A tryptophan, set in a helix, is the bulkiest residue of the site considered here. It belongs to a CAP domain-containing protein from Eubacterium, and the binder is a nanobody of 115 residues. Every complex described is a computer model, and every binding outcome is a prediction drawn from it rather than a measurement.

Target sequence: MFYFLSRVRTTECDELFSYTRPDGTSYFTAFKQAGIDDWTRRAENLAEDYDTPAEVVNAWMKSPTHKANIMNGEFEYIGIGCVKVGEHIYWTQEFLTR

Starting nanobody: QVQLQESGGGLVQAGGSLRLSCAVSGITVSKNSMYWYRQAPGKQRELVAIITKRGTTLYADSAKGRFTISRDNTKNTVYLQMDNLKPEDTAVYYCNATRRIDQYWGQGTQVTVSS

Computed backbone of the complex, before any changes:
């Protein structure tokens, strides 16, 4: 379930690399569509065009807002996505607490 | 070094039109999603319009039918055509881009719509 959320959001990034989805709604509507609607908090980190997991995690950890999501001890679940489309590679992290 | 510079704001009467420009350097507007946001006094910054790297456009409900985002790839410039302006459109308008994990913001241009 959480894996499918990450895959959907990562795939959408090729069409629109944004916390806004291609249909104009916020990223958290993907949680509901994946059957996840009982959260009290949620978050998402996005990245494009890093070649390896180590590079993207290092970049997120140097960014205060992205690092805050990774380091937030209240988040209980994390989903990770990576999709390559043509010359672009997209990365997502999906965070949830109930 | 990425720079975004907005222009074209000003004072306009309700029902009027303005065209905002965002001159971009350091990022190619045809290869990145580009955004317009606005922030009215005492409110949170809100998304207004998006143009994707594939040229698809998306609008906030408040902007649909009145605003048009476009780009000129030869000038590396993004535009926001604003028609039928209303007093509630009064805000500072910001051009924005995201590349890799970073966001880049212009300094903003003031739009004031009088009744």
């Amino acid at each position: 379930m959480f894996y499918f959320l990450s895959r959907v959001r990562t795939t959408e990034c090729d069409e629109l690399f944004s916390y806004t989805r291609p249909d104009g709604t916020s990223y958290f509507t993907a949680f509901k569509q994946a059957g996840i609607d009982d959260w009290t908090r949620r978050a998402e980190n996005l990245a494009e065009d890093y070649d390896t997991p180590a590079e993207v995690v290092n970049a997120w950890m140097k960014s205060p807002t992205h690092k805050a999501n990774i380091m937030n001890g209240e988040f209980e679940y994390i989903g990770i996505g990576c999709v390559k489309v043509g010359e672009h590679i997209y990365w997502t992290q999906e965070f949830l607490t109930r | 070094q990425v720079q975004l510079q907005e222009s074209g704001g000003g004072l306009v009467q309700a029902g009027g039109s303005l065209r905002l420009s965002c001159a971009v350097s350091g990022i190619t507007v045809s290869k990145n999603s580009m955004y317009w946001y606005r922030q009215a006094p005492g409110k949170q910054r809100e998304l207004v319009a998006i143009i994707t790297k594939r040229g698809t456009t998306l609008y906030a409900d408040s902007a649909k039918g009145r605003f048009t985002i476009s780009r000129d790839n030869t000038k590396n410039t993004v535009y926001l055509q604003m028609d039928n302006l209303k007093p509630e459109d009064t805000a500072v308008y910001y051009c924005n881009a995201t590349r890799r994990i970073d966001q880049y913001w212009g300094q903003g241009t003031q739009v004031t719509v009088s009744s």

Numbering is sequential along each chain, not by an antibody scheme. All mutations are in the binder, and each step is compared with the parent sequence, the best design up to that point. The starting nanobody has no reliably modelled pose.

## Step 1: Proline and alanine in CDR2

With Thr52→Pro and Leu58→Ala, the design is level with the parent sequence by the score. Neither version settles on the target, so there are no contacts to compare, and the mutations are dropped.

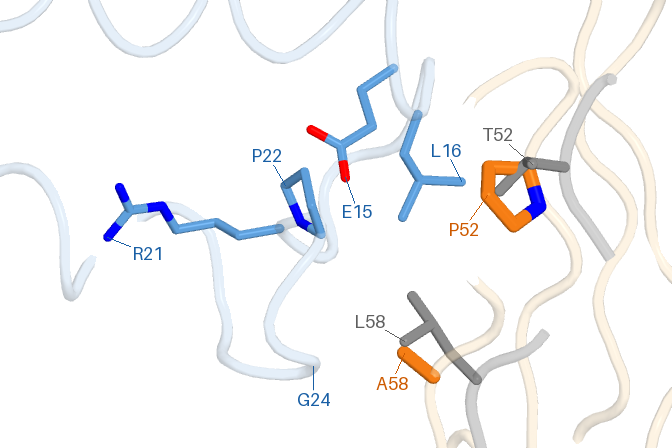
Thr52→Pro and Leu58→Ala are shown with target Glu15, Leu16 and Pro22, with old side chains gray, new ones orange and target residues blue. Throughout, dashed lines are the polar contacts of just the one model drawn; the discussion ignores those that don't recur across predictions.

## Step 2: Replacing two threonines

Thr56→Lys in CDR2 and Thr98→Leu in CDR3 give a design that is superior by the score. A defined pose appears, in which Lys56 forms a salt bridge with target Glu15 and Leu98 rests against target Phe17 and Tyr19. A cation suits the acid and a hydrocarbon suits the rings, though their contributions cannot be separated here. Both are carried forward.

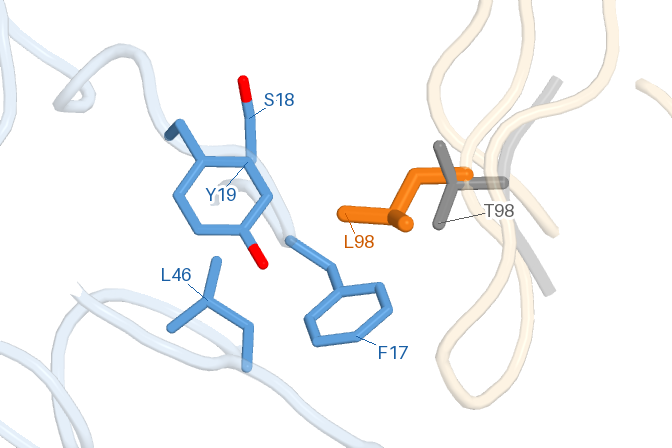
Thr98→Leu is shown with target Phe17, Ser18, Tyr19 and Leu46.

## Step 3: Positions 54 and 101

Arg54→His with Ile101→Leu leaves the score essentially unchanged. His54 keeps the arginine's hydrogen bond to the backbone of target Asp14 but loses the salt bridge and packing. Leu101, like isoleucine, lies against target Ala47, Tyr50, Ala59 and Trp60, and it touches His66 in place of making a backbone hydrogen bond. The parent sequence stays.

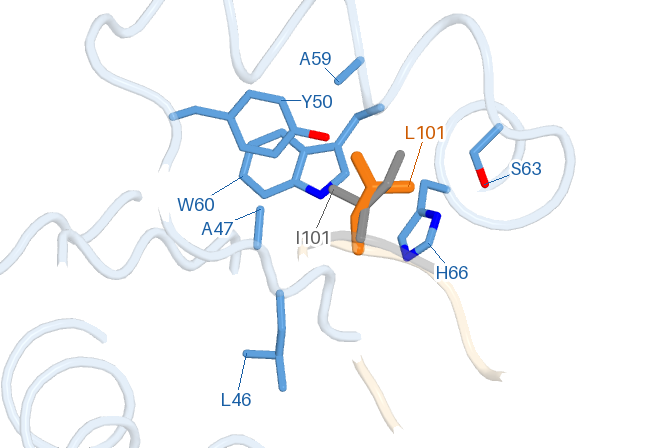
Ile101→Leu is shown with target Ala47, Tyr50, Ala59, Trp60 and His66.

## Step 4: Valine at 98

Leu98→Val is inferior by the score and is discarded. Leucine reaches target Phe17 and Tyr19, whereas with valine no dependable pose remains. Valine is shorter and branches at the β-carbon, like the original threonine, so the position probably needs reach as well as hydrophobicity.

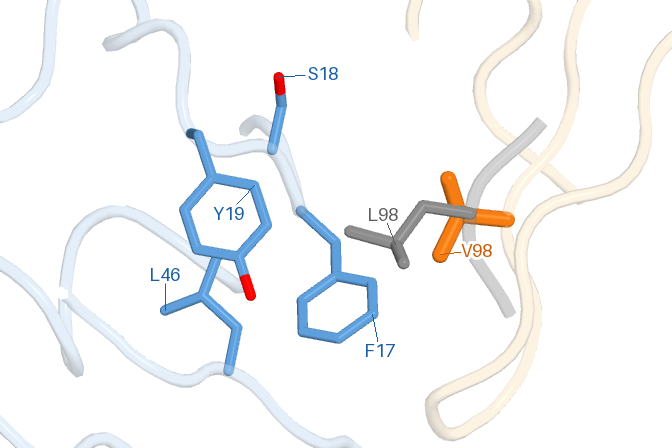
Leu98→Val is shown with target Phe17, Tyr19 and Leu46.

## Step 5: Lysine at 58, proline at 100

The pair Leu58→Lys and Arg100→Pro is greatly inferior by the score. In the parent sequence, Leu58 touches target Pro22, while Arg100 hydrogen-bonds to target Glu48 and Asp49 and leans on Tyr50. The bonds to Glu48 use the binder's backbone, and proline has no amide hydrogen to donate. That may explain why the pose dissolves, although the new charge at 58 could contribute.

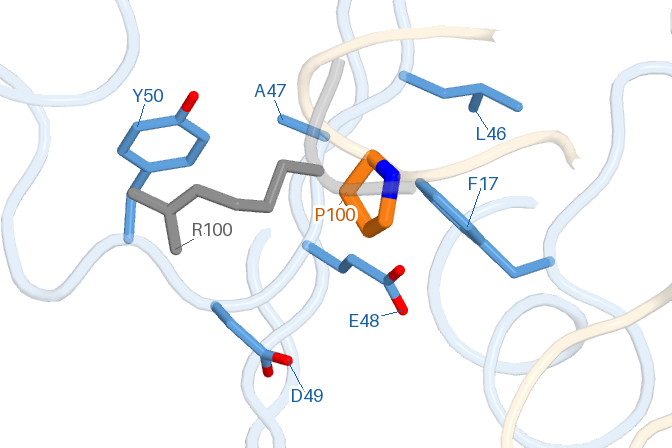
Arg100→Pro, laid onto the earlier design's pose, is shown with target Glu48, Asp49 and Tyr50.

## Step 6: Arginine at 58, asparagine at 99

By the score, Leu58→Arg with Arg99→Asn is inferior, and the placement again becomes uncertain. Arg99 forms salt bridges with target Glu48 and Asp49, which neutral asparagine cannot replace, and a charged residue at 58 may be a poor partner for target Pro22. Either could be responsible, and neither is kept.

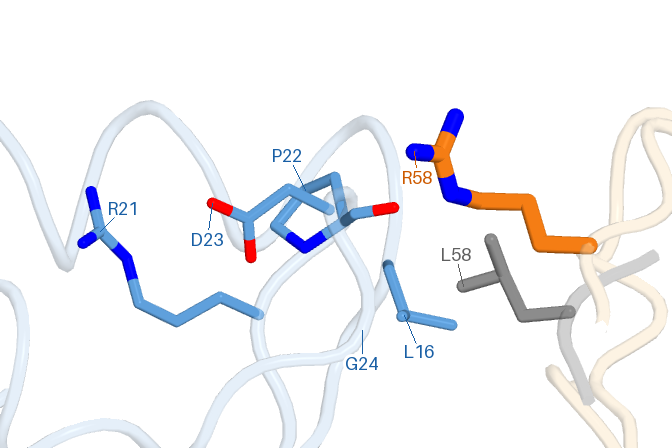
Leu58→Arg is shown with target Leu16, Arg21, Pro22 and Gly24.

## Step 7: Lysine and glycine in CDR3

Arg99→Lys and Ile101→Gly make the design markedly inferior by the score, with no trustworthy pose. Lysine preserves the charge that faces target Glu48 and Asp49, but glycine removes the whole side chain lying against target Trp60 and its neighbours. That loss is the likelier cause, though it is not tested alone.

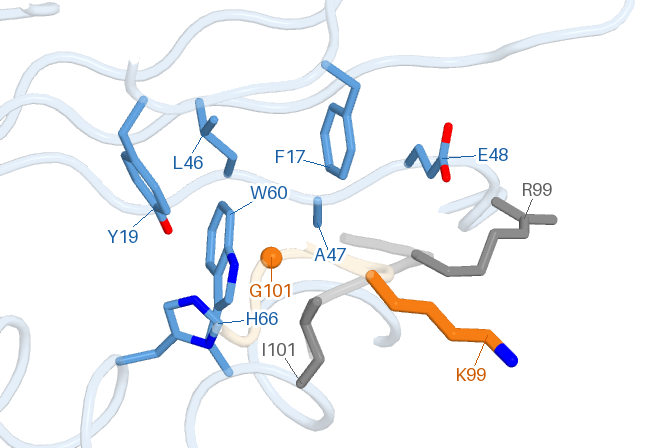
Arg99→Lys and Ile101→Gly are shown with target Ala47, Glu48, Trp60 and His66.

## Step 8: The adjacent arginines

Combining Arg99→Gly with Arg100→Pro proves far inferior by the score. Two positive charges disappear beside target Glu48 and Asp49, along with a backbone donor, and the model no longer places the binder with confidence. The parent sequence keeps both arginines.

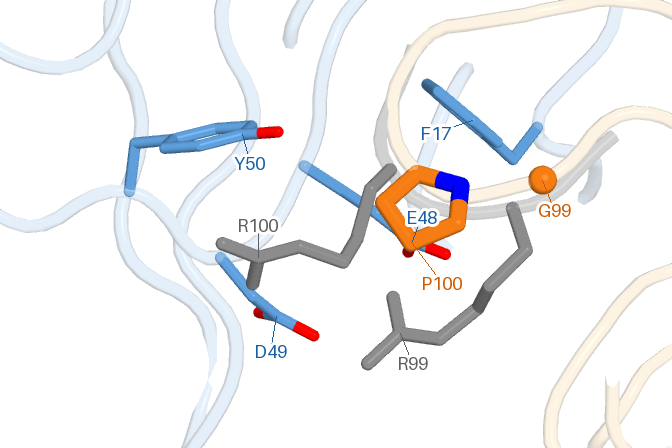
Arg99→Gly and Arg100→Pro are shown with target Phe17, Glu48, Asp49 and Tyr50.

## Step 9: Isoleucine at 54

Arg54→Ile ties with the parent sequence by the score and is not adopted. Arginine engages target Asp14 through a salt bridge, a hydrogen bond and packing, while isoleucine makes no lasting contact. Those interactions evidently add little in this parent: a salt bridge in a model need not be an important one.

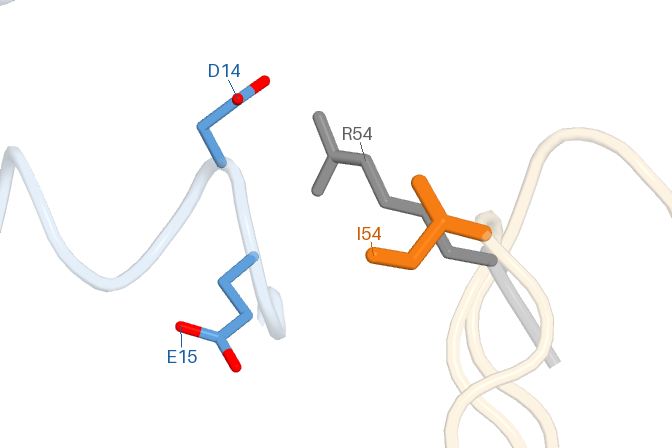
Arg54→Ile is shown with target Asp14 and Glu15.

## Step 10: Two glycines in CDR3

A design bearing Leu98→Gly and Arg100→Gly is much inferior by the score and lacks a settled pose. It gives up the side chains that meet target Phe17, Tyr19 and Tyr50. Glycine could still make backbone bonds to target Glu48, but a more flexible loop is presumably harder to hold in place.

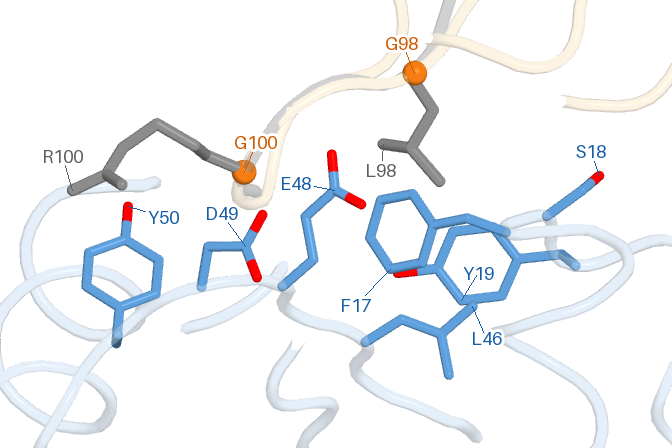
Leu98→Gly and Arg100→Gly are shown with target Phe17, Tyr19, Glu48 and Tyr50.

## Step 11: Glutamine at 50, methionine at 100

Ile50→Gln with Arg100→Met is inferior by a wide margin in the score, and no reliable pose survives. Binder Ile50 lies against target Leu16 and Thr20, where a polar amide may fit poorly. Methionine retains length at 100, but its side chain cannot donate arginine's hydrogen bond to the backbone of target Asp49. Both are set aside.

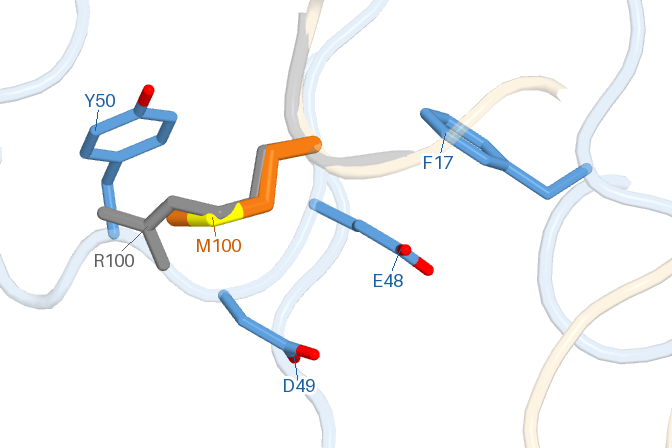
Arg100→Met is shown with target Glu48, Asp49 and Tyr50.

## Step 12: Valine at 101

The score registers no real difference for Ile101→Val. Valine still meets target Ala47, Tyr50, Ala59 and Trp60, although the backbone bond to His66 is gone. As with leucine, this patch seems to accept an aliphatic group without demanding an exact shape. Ile101 remains.

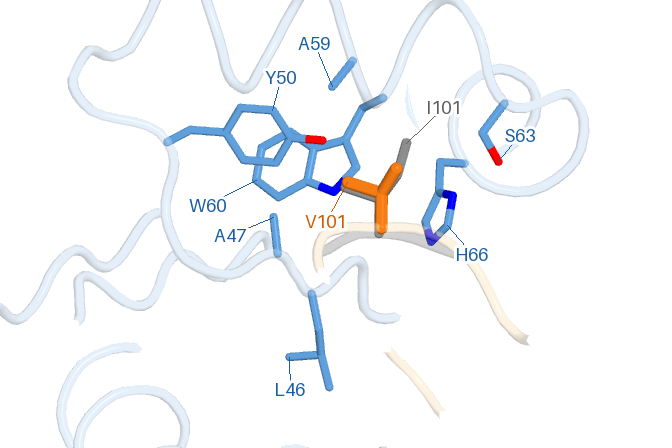
Ile101→Val is shown with target Ala47, Tyr50, Ala59, Trp60 and His66.

## Step 13: Positions 52 and 53

Thr52→Gly with Lys53→Arg is greatly superior by the score, and both enter the parent sequence. Lys53 binds target Asp14 and Tyr90. Arg53 keeps the hydrogen bond to Tyr90, moves its salt bridge to Glu48 and lies against His88, a combination suited to its broad, flat guanidinium group.

Thr52 only grazes target Glu15 and Leu16, and glycine only Leu16, but removing the side chain may let CDR2 settle differently. Binder Lys56 now reaches target Pro22, Leu58 reaches Leu16, and Ser33 takes over from Tyr35 in bonding to the Phe17 backbone. Tyr35 stops packing against target Ser18, and Leu98 leaves Tyr19. The credit belongs to the pair.

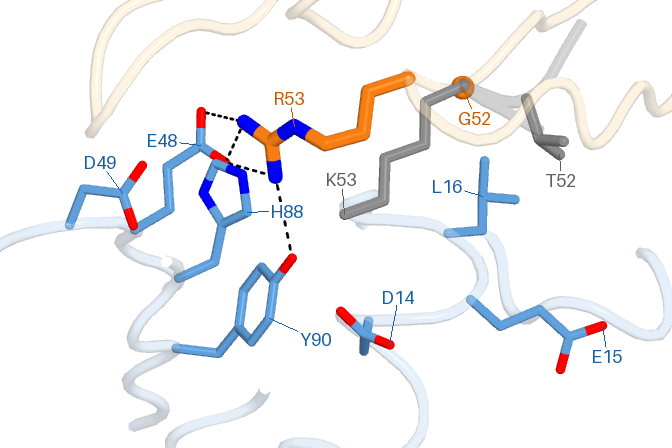
Thr52→Gly and Lys53→Arg are shown with target Asp14, Leu16, Glu48, His88 and Tyr90.

## Step 14: Threonine in CDR1

Ser33→Thr is superior by the score and is carried forward. Both residues hydrogen-bond to the backbone of target Phe17, so the contacts do not explain the gain. The added methyl group may help hold the hydroxyl in position.

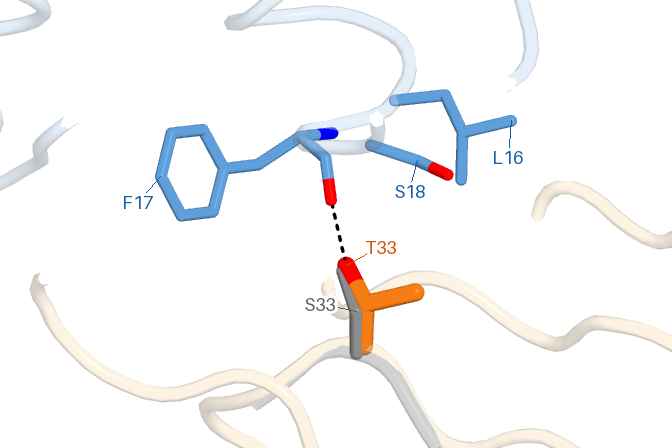
Ser33→Thr is shown with target Leu16, Phe17 and Ser18.

## Step 15: Asparagine at 50, methionine at 56

Together, Ile50→Asn and Lys56→Met are strongly inferior by the score. Binder position 50 trades contact with target Thr20 for Leu16. Met56 touches target Glu15 and Pro22 but cannot form lysine's salt bridge, and Arg54 loses its bond to the Asp14 backbone. The lost charge and a second polar replacement for Ile50 are both plausible causes.

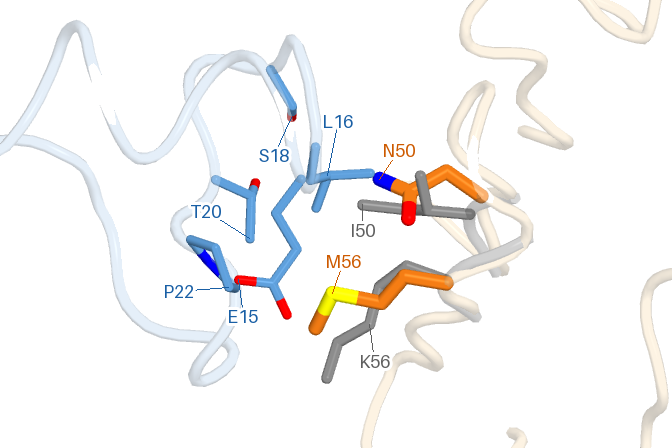
Ile50→Asn and Lys56→Met are shown with target Glu15, Leu16, Thr20 and Pro22.

## Step 16: Valine at 52, lysine at 54

Gly52→Val with Arg54→Lys comes out far inferior by the score. Valine presses against target Leu16, and Lys54 fails to hold Asp14. Meanwhile binder Lys56 leaves target Pro22, Leu58 leaves Leu16 and Gly24, and the older contacts of Tyr35 and Leu98 return. This largely reverses the shift of step 13, suggesting that bulk at 52 displaces the loop.

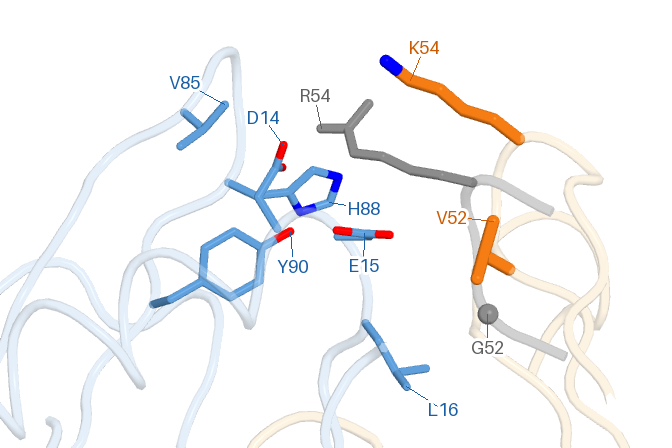
Gly52→Val and Arg54→Lys are shown with target Asp14, Glu15 and Leu16.

## Step 17: Aspartate at 54

Arg54→Asp is inferior by the score and is rejected. The contacts with target Asp14 vanish, aspartate merely brushes Glu15, and binder Arg53 slips off target His88. Since histidine and isoleucine are tolerated here, albeit in an earlier parent, repulsion from the two target acids is a likelier explanation than the missing salt bridge alone.

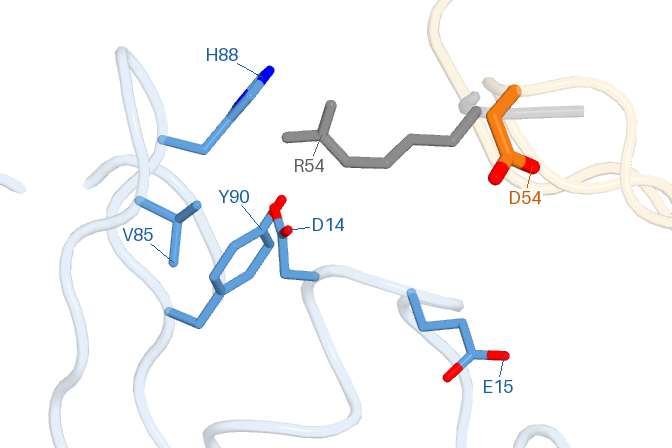
Arg54→Asp is shown with target Asp14, Glu15 and His88.

## Step 18: Histidine at 35, asparagine at 100

The score finds Tyr35→His with Arg100→Asn inferior, and neither is retained. His35 preserves the hydrogen bond to target Ser18. Asn100 keeps the backbone bonds to target Glu48 and the contact with Tyr50, but its side chain bonds to the backbone of Glu48 instead of Asp49. So much survives that the cause is unclear, though the loss of a cation beside two acids may matter.

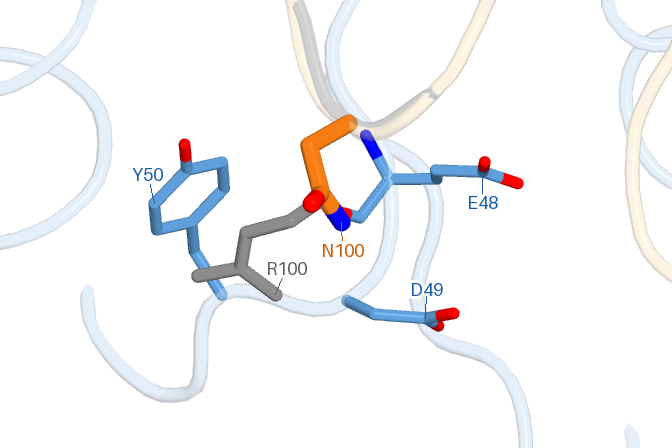
Arg100→Asn is shown with target Glu48, Asp49 and Tyr50.

## Step 19: Alanine at 33, threonine at 52

Thr33→Ala with Gly52→Thr is heavily inferior by the score. Alanine has no hydroxyl for the backbone of target Phe17, and binder Tyr35 resumes that bond. Thr52 sits against target Leu16, while Lys56 and Leu58 lose the same contacts as in step 16. The recurrence points to crowding at 52, although the missing hydroxyl may share the blame.

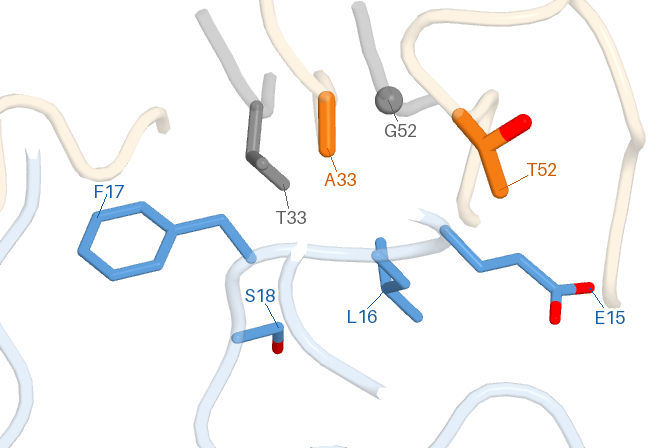
Thr33→Ala and Gly52→Thr are shown with target Glu15, Leu16 and Phe17.

## What this target wants

The best design is that of step 14, carrying Ser33→Thr, Thr52→Gly, Lys53→Arg, Thr56→Lys and Thr98→Leu. It is far superior to the starting nanobody by the score, and its interface is modelled with confidence.

Final nanobody: QVQLQESGGGLVQAGGSLRLSCAVSGITVSKNTMYWYRQAPGKQRELVAIIGRRGKTLYADSAKGRFTISRDNTKNTVYLQMDNLKPEDTAVYYCNALRRIDQYWGQGTQVTVSS

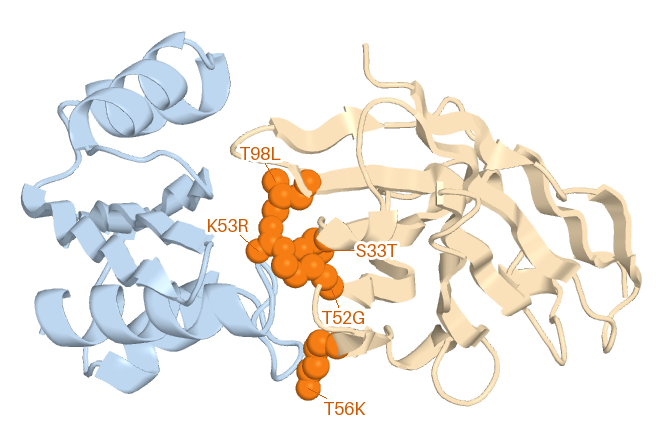
The whole final complex is shown with the target pale blue, the binder pale orange and side chains that differ from the start as orange spheres.

The predictions favor cations facing the target's acids: binder Arg53 at Glu48, Lys56 at Glu15, and Arg100 beside Asp49, with its backbone free to bond to Glu48. They favor aliphatic side chains on the nonpolar patches: Leu98 at target Phe17, Ile50 at Thr20, Leu58 at Leu16 and Pro22, and isoleucine, leucine or valine at 101 against Trp60. Threonine at 33 and tyrosine at 35 supply hydrogen bonds to target Phe17 and Ser18, while glycine at 52 appears to let CDR2 sit closely.

The clearest things to avoid are valine at 98 and an acid at 54, a position that otherwise shows some tolerance. On the evidence of paired mutations only, the predictions also disfavor bulk at 52, polar residues at 50, charge at 58, replacing Arg99 or Arg100, and glycine or proline from 98 to 101.